# Nanobody edits against a Clostridium DUF45 domain-containing protein

Target, a DUF45 domain-containing protein from Clostridium: MSGISMCLEQTPEVDYLKYSFLNSYDICNRVDLNEYYTYYNYLYFQDTLTPVDFIEIRWNDLLGDLAGMCTKTYSGTIIELNPIYLNKYPEEFPSIIVHEMIHLITLDHGDRFLEEVERISKLGLEINVYCKHNLSVEG

Starting nanobody, with each chain numbered sequentially: EVQLVESGGGLVQPGGSLTLSCAASGFTGSGYSMAWYRQAPGKKRELVAYINTLGQTDYMKSVKGRFTISRDNAKNSVYLQMNSLRAEDTAVYYCAARILGLTGWYWGQGTLVTVSS

A model of the two together, with the target as the first chain:
């Protein structure tokens, strides 16, 4: 890994991403969704989900009671997260974004979704199928 | 010390084919994903094709069915077979690699592909 030391260590970006969402006072300006998508694709999906370049992932403060949403459109898939919700409950950020990432595999909350929830639980992340705070995480 | 060297660019007529090659060096002991990006004048650099450490591939919509990415792990090389080329495929093509667990890409210097009738 000799060339990696000239690129500022192979793990520094990963180390900084691990907990940076917890200290966000303004999460949409401090948390880079593209970086977290790529990190969680590696961590929870063995890098098998599509590269972030092939989807759109963005903050949307107009989601109302929804914490996140995954929408398939004619032009592609859009993942949206609610910064109002996540500023209030930043500790839920990993669960909510990964929940929406599972929807890249399956759009409903059926057996395939639940299989992914169980698999990811064994990797150390608990994912709520339905929102604990009366906000929908079904997106 | 990570280096990516592209080759195979050139001038080709519409409907023609080209194969781009990228030789990677300086990657040791770790898995890495590889990709081809392109940049046409006045446009942002865009991901064209991607291949992960497990050999799974994905493509931008406009090239799907015409371009094929492949890799040869023994040679640390990645290839882009480009068929049915169109004028809009004219761009500088960049080989890129990402070490598993990192978010950034290492870049080659690029190879020019011109599709002109």
């Amino acid at each position: 890994m000799s060339g990696i030391s000239m690129c500022l260590e192979q793990t520094p970006e990963v180390d900084y991403l691990k907990y940076s969402f917890l200290n966000s006072y303004d999460i949409c300006n401090r948390v880079d969704l593209n970086e977290y998508y790529t990190y969680y694709n590696y961590l929870y999906f063995q890098d098998t989900l599509t590269p972030v370049d092939f989807i759109e992932i963005r903050w949307n403060d107009l989601l109302g009671d929804l914490a996140g949403m995954c929408t398939k459109t004619y032009s592609g898939t859009i993942i949206e997260l609610n910064p109002i919700y996540l500023n209030k409950y930043p500790e839920e950020f990993p669960s909510i974004i990964v929940h929406e990432m599972i929807h890249l595999i399956t759009l409903d909350h059926g057996d395939r979704f639940l299989e992914e929830v169980e698999r990811i639980s064994k990797l150390g992340l608990e994912i709520n199928v339905y929102c604990k705070h009366n906000l929908s995480v079904e997106g | 010390e990570v280096q990516l060297v592209e080759s195979g660019g050139g001038l080709v007529q519409p409907g023609g084919s080209l194969t781009l090659s990228c030789a990677a060096s300086g990657f040791t002991g770790s898995g890495y994903s590889m990709a081809w990006y392109r940049q046409a004048p006045g446009k942002k650099r865009e991901l064209v094709a991607y291949i992960n450490t497990l050999g799974q591939t994905d493509y931008m919509k406009s090239v799907k069915g015409r371009f094929t990415i492949s890799r040869d792990n023994a040679k640390n090389s990645v290839y882009l077979q480009m068929n049915s080329l169109r004028a809009e495929d004219t761009a500088v093509y960049y080989c890129a690699a990402r070490i598993l667990g990192l978010t950034g890409w290492y870049w080659g210097q690029g190879t020019l592909v011109t599709v002109s009738s």

All structures and outcomes here are computed predictions, and real binding may differ.

## CDR1 and CDR2

What would you expect from p.Gly29Phe, at a binder CDR1 glycine with no stable target contact?

Prediction: Expect stronger binding, probably. Phe29 makes no stable contact either, but the binder shifts: its Thr103 meets target Glu35, and its Arg98 loses a salt bridge to target Asp47. The benefit may be indirect, through loop shape. The edit is carried forward.

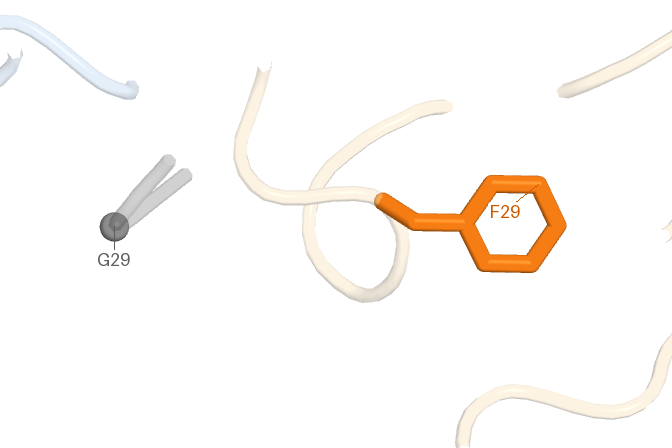
The p.Gly29Phe site, with the old binder overlaid on the new pose, the old side chain gray and the new orange; target residues, blue in close-ups, are too distant to appear. These views use one predicted model apiece and draw its polar contacts as dashes; the text follows the consensus of the predictions, so the two can differ.

What's the binding verdict on p.Thr28Val + p.Asp58Tyr? Binder Thr28 has no lasting target contact, while Asp58 in CDR2 hydrogen-bonds to target Thr50 and rests against Phe54.

Prediction: Favorable, with stronger binding. Val28 stays uninvolved, while Tyr58 lies against target Thr50, Pro51 and Phe54. The pose moves, costing hydrogen bonds to target Asp47 and Asp53. An aromatic ring plausibly suits this largely nonpolar patch, though neither edit is tested alone. Both are kept.

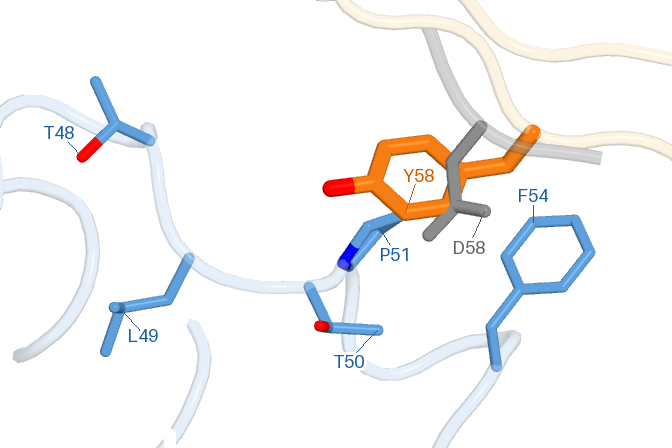
The p.Asp58Tyr edit beside target Thr50, Pro51 and Phe54.

## The end of CDR3 and the start of CDR1

Is binding worse or better with p.Trp105Asp, where the binder's tryptophan only grazes target Asp53?

Prediction: Neither; it is about unchanged. Asp105 finds no steady partner. As the binder resettles, its Tyr50 gains hydrogen bonds to target Tyr42 and Asp47, while CDR3 loses packing against target Tyr42 and Thr38. These changes may offset each other. The edit is not kept.

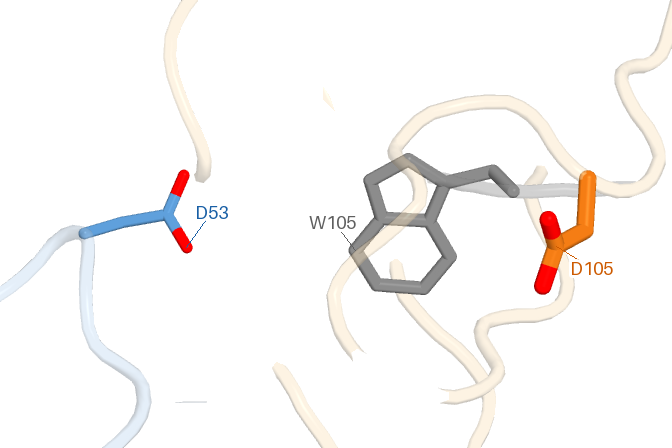
The p.Trp105Asp edit with target Asp53.

Is p.Tyr106Leu a help, a hindrance, or neither? This binder CDR3 tyrosine has no consistent target contact.

Prediction: Neither, really. Binder Leu106 and Tyr32 now touch target Met6, and binder Leu102 reaches target Leu8. Added contact near the target's N-terminus seems to be worth little, and the best design so far stands.

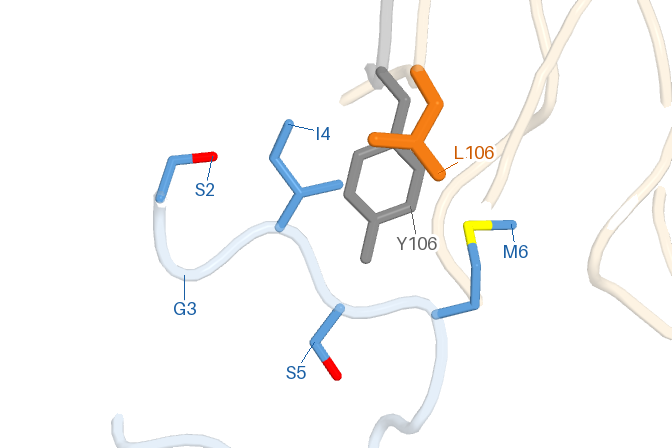
The p.Tyr106Leu edit with target Ser2 through Met6.

Is binding diminished in the p.Gly26Tyr + p.Tyr106Phe candidate? Neither original binder residue contacts the target steadily.

Prediction: Yes, diminished. Tyr26 brushes target Ile4, Phe106 has no stable partner, and binder Tyr37 gains a hydrogen bond to target Asp53. The contacts do not explain the decline. Losing glycine's flexibility could matter, but neither edit is isolated. Both are dropped.

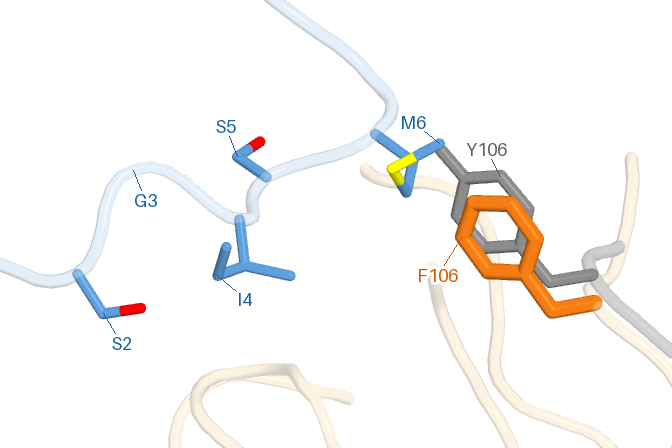
The p.Tyr106Phe edit with target Ser2 through Met6.

## The target loop from Asp47 to Phe54

What's the binding outcome of p.Ser33Thr, at a binder CDR1 serine that hydrogen-bonds to target Asp47?

Prediction: A large reduction. Thr33 keeps the bond, and the shifted binder even adds hydrogen bonds to target Asp47 and Asp53, so the contacts alone give no explanation. Threonine's extra methyl group may fit poorly in a tight space. Ser33 stays.

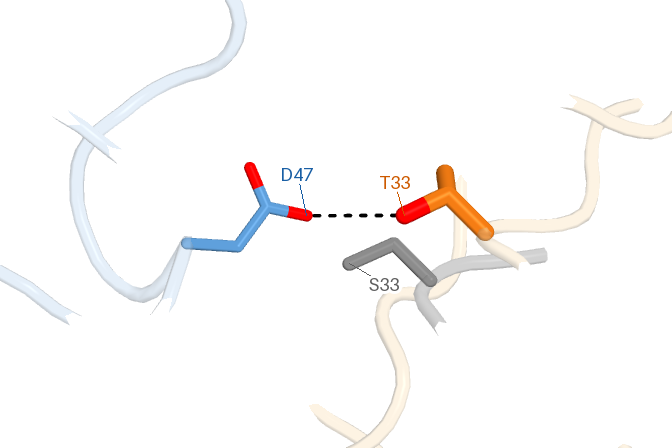
The p.Ser33Thr edit with target Asp47.

What would you expect if p.Arg98His were applied to the binder? In the best design so far, this CDR3 arginine forms a salt bridge with target Asp53.

Prediction: Expect weaker binding, likely. His98 only skims target Thr38 and Asp47, and in the altered pose binder Leu54 leaves target Thr48. Histidine, shorter and mostly uncharged, probably cannot replace arginine's pairing with a carboxylate. Arg98 is retained.

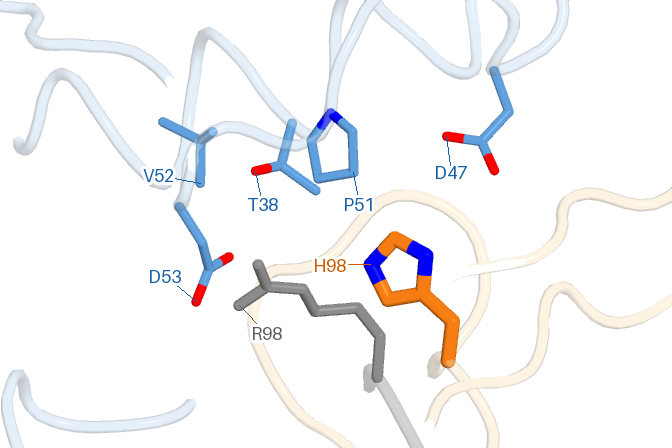
The p.Arg98His edit with target Thr38, Asp47 and Asp53.

What's the verdict on p.Tyr59His, where the binder's CDR2 tyrosine makes only glancing contact with target Phe54?

Prediction: Indifferent, with no real change in binding. His59 touches target Phe54 just as lightly, suggesting a peripheral position. The edit is left behind.

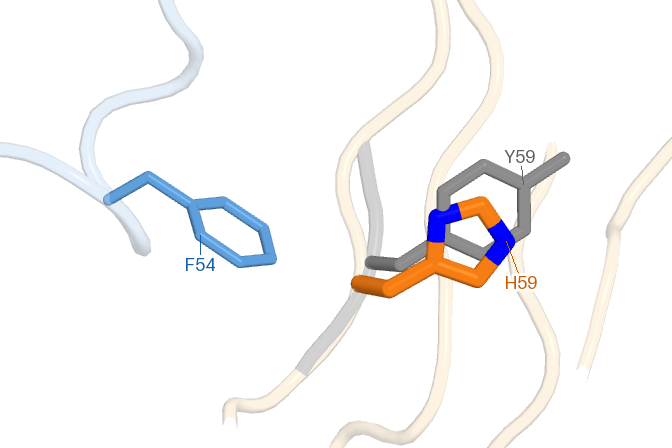
The p.Tyr59His edit with target Phe54.

Is binding worse or better with p.Tyr58Arg, which replaces the binder ring lying against target Thr50, Pro51 and Phe54?

Prediction: Far worse. The binder cannot be placed reliably on the target, so no new contacts can be described. A flexible, charged side chain is probably a poor substitute for a ring against proline and phenylalanine. Tyr58 stays.

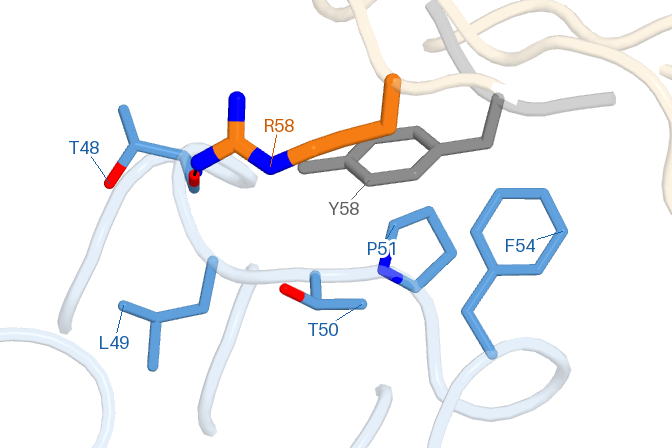
The p.Tyr58Arg edit with target Thr50, Pro51 and Phe54.

## CDR3 and neighboring CDR1

Would p.Ile99Glu + p.Trp105Asp help binding, hinder it, or neither? Binder Ile99 lacks a steady target contact, and Trp105 only grazes target Asp53.

Prediction: Neither, really. Neither new acid engages the target consistently. The pose shifts, gaining contact with target Asp47 and Pro51 while losing some with Thr38 and Thr48. Both positions appear tolerant, but the edits are not adopted.

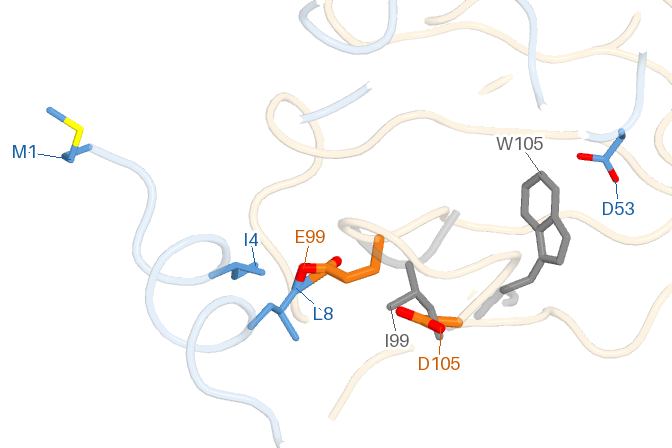
The p.Ile99Glu + p.Trp105Asp edits with target Met1, Ile4, Leu8 and Asp53.

Is binding diminished in the p.Thr103Ala candidate? Binder Thr103 sits against Asn34, Glu35 and Thr38 on a target helix.

Prediction: Yes, diminished. Ala103 reaches only target Thr38. Alanine probably covers too little of the helix, and hydrogen bonds gained elsewhere to target Asp47 and Asp53 apparently do not compensate. Thr103 remains.

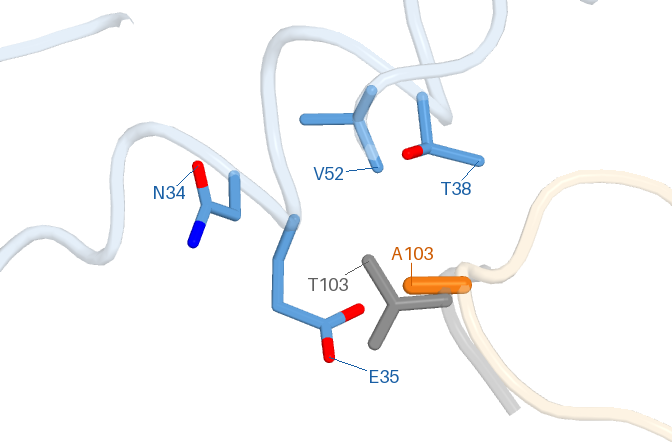
The p.Thr103Ala edit with target Asn34, Glu35, Thr38 and Val52.

What's the binding outcome of p.Ser33Tyr, at the binder serine hydrogen-bonded to target Asp47?

Prediction: A large reduction. No trustworthy arrangement of the complex emerges. Tyrosine and threonine both retain a hydroxyl and both fare badly here, which suggests that serine's small size matters. The edit is discarded.

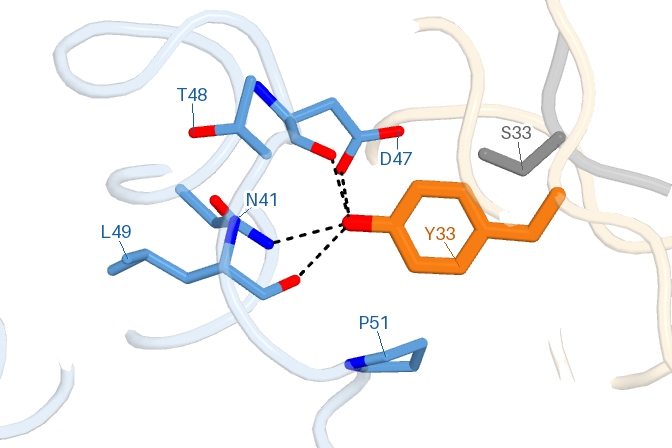
The p.Ser33Tyr edit with target Asn41, Asp47, Thr48 and Pro51.

What would you expect from p.Leu100Pro, where the binder's CDR3 leucine leans on target Cys7 and Tyr42?

Prediction: Expect stronger binding, probably. Pro100 keeps target Tyr42 and gives up Cys7, so added contact is not the explanation. Proline restricts the backbone and may hold CDR3 in a suitable shape. This candidate becomes the best design so far.

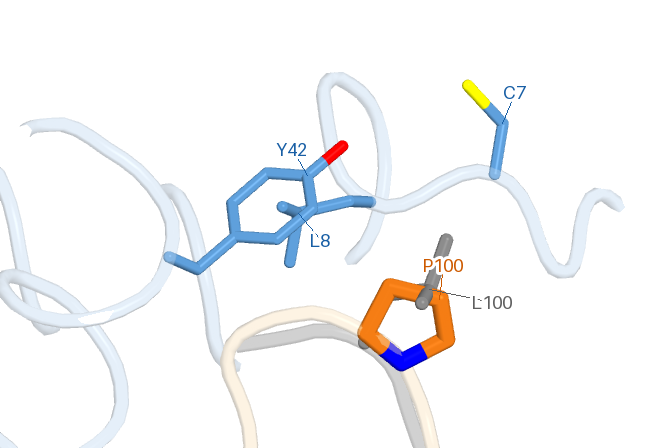
The p.Leu100Pro edit with target Cys7, Leu8 and Tyr42.

## The CDR2 face and the target helix

What's the binding verdict on p.Tyr58Pro, at the binder tyrosine covering target Thr50, Pro51 and Phe54?

Prediction: Unfavorable, with much weaker binding. Pro58 touches only target Pro51, and binder Tyr50 loses target Phe54, although hydrogen bonds form to target Asp47 and Asp53. Proline probably cannot span the patch and may also distort the binder's strand. The edit is dropped.

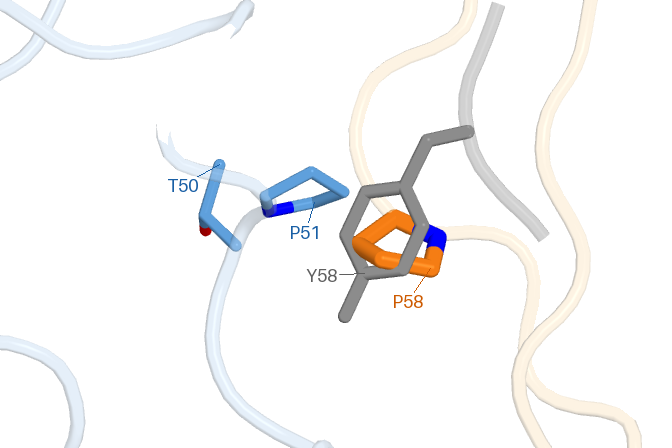
The p.Tyr58Pro edit with target Thr50 and Pro51, the old binder overlaid on the new pose.

Is binding worse or better with p.Tyr58Leu + p.Tyr59Trp? Binder Tyr58 spans target Thr50, Pro51 and Phe54, while binder Tyr59 just brushes that phenylalanine.

Prediction: Far worse. Leu58 retains only target Phe54, and Trp59 has no stable partner. Hydrogen bonds appear elsewhere, but binder Ser33 loses its bond to target Asp47, and binder Leu47 leaves target Asp53. Hydrophobicity alone may be insufficient at position 58, though Trp59 could share the blame. Neither edit is kept.

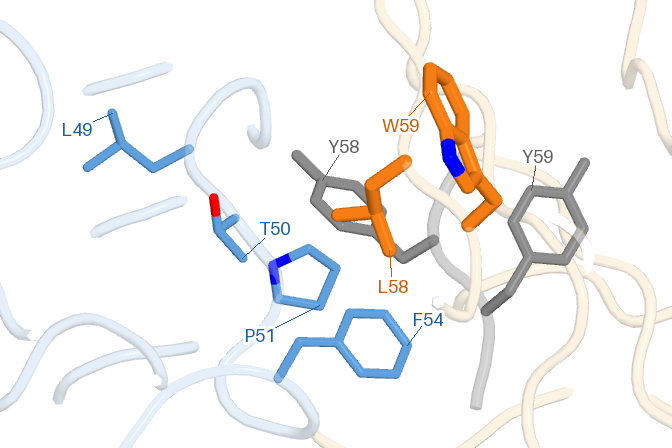
The p.Tyr58Leu + p.Tyr59Trp edits with target Leu49, Thr50, Pro51 and Phe54.

Is p.Tyr50Ile + p.Thr103Tyr a help, a hindrance, or neither? Binder Tyr50 rests on target Pro51 and Phe54, and binder Thr103 on target Glu35 and Thr38.

Prediction: A hindrance. Ile50 keeps the old partners and adds target Asp53, while Tyr103 meets target Asn34, Glu35 and Val52 but loses Thr38. Losing either the ring at position 50 or that helix contact could be responsible. Both edits are set aside.

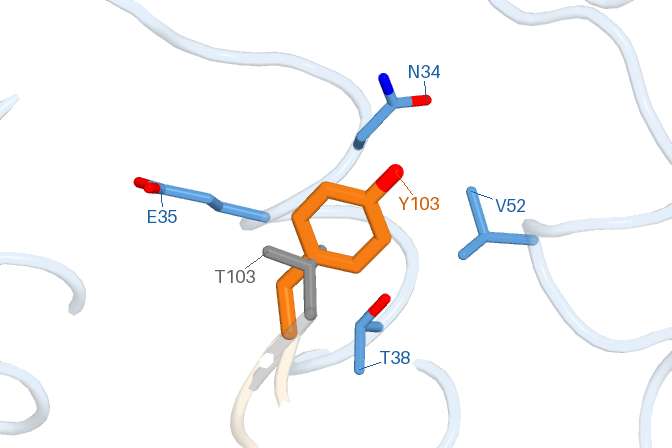
The p.Thr103Tyr edit with target Asn34, Glu35, Thr38 and Val52.

Is binding diminished in the p.Tyr58Trp + p.Thr103Arg candidate? Binder Tyr58 contacts target Thr50, Pro51 and Phe54, and binder Thr103 contacts target Glu35 and Thr38.

Prediction: No, it is about the same. Trp58 covers the same patch, Arg103 keeps the helix contacts and adds target Asn34, and binder Asn52 hydrogen-bonds to the backbone of target Thr48. Preserved coverage probably explains why the pair is tolerated. The best design so far stands.

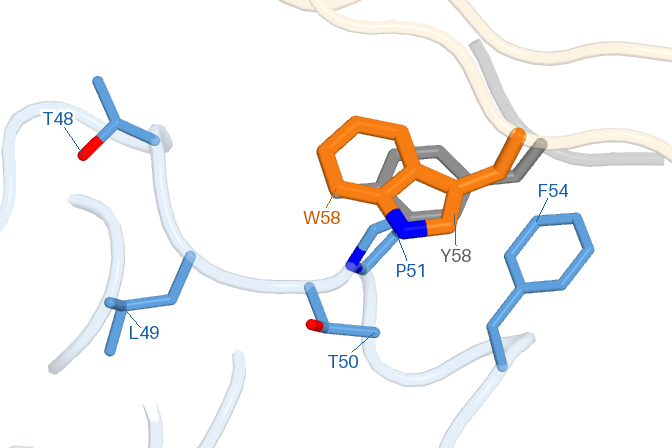
The p.Tyr58Trp edit with target Thr50, Pro51 and Phe54.

## The whole interface

The best design overall carries p.Thr28Val + p.Gly29Phe + p.Asp58Tyr + p.Leu100Pro and is predicted to bind far better than the starting nanobody.

Its sequence: EVQLVESGGGLVQPGGSLTLSCAASGFVFSGYSMAWYRQAPGKKRELVAYINTLGQTYYMKSVKGRFTISRDNAKNSVYLQMNSLRAEDTAVYYCAARIPGLTGWYWGQGTLVTVSS

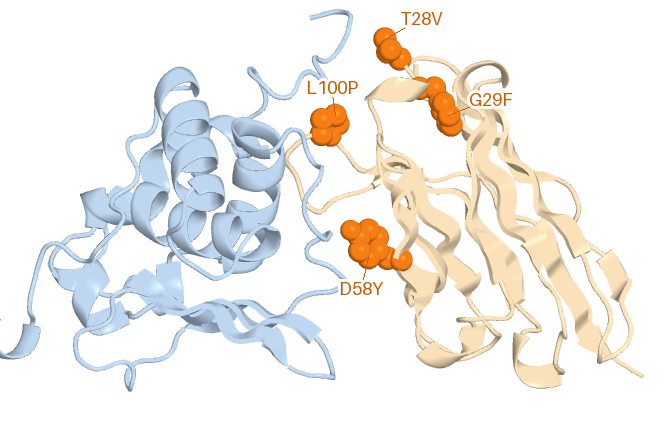
The final complex, with the target pale blue, the binder pale orange and side chains that differ from the start as orange spheres.

What does this target want from a binder?

The predictions favor close coverage of the target loop from Asp47 to Phe54. At binder position 58 they prefer an aromatic ring across target Thr50, Pro51 and Phe54: tyrosine, or perhaps tryptophan, which is tested only in a pair. They also favor a small serine at 33 to hydrogen-bond with target Asp47, and a long, positive arginine at 98 to pair with target Asp53. Binder Leu47, Tyr50 and Leu54 supply the surrounding packing.

On the target's helices, the favored design places binder Pro100 against Tyr42, binder Leu102 against Glu13, and a side chain at 103 that reaches both target Glu35 and Thr38. Binder Phe29 appears to help indirectly.

The predictions argue against enlarging binder Ser33, putting arginine, proline or possibly leucine at 58, swapping Arg98 for histidine, or trimming Thr103 to alanine. Extra hydrogen bonds and contacts near the target's N-terminus are not enough in themselves to improve predicted binding.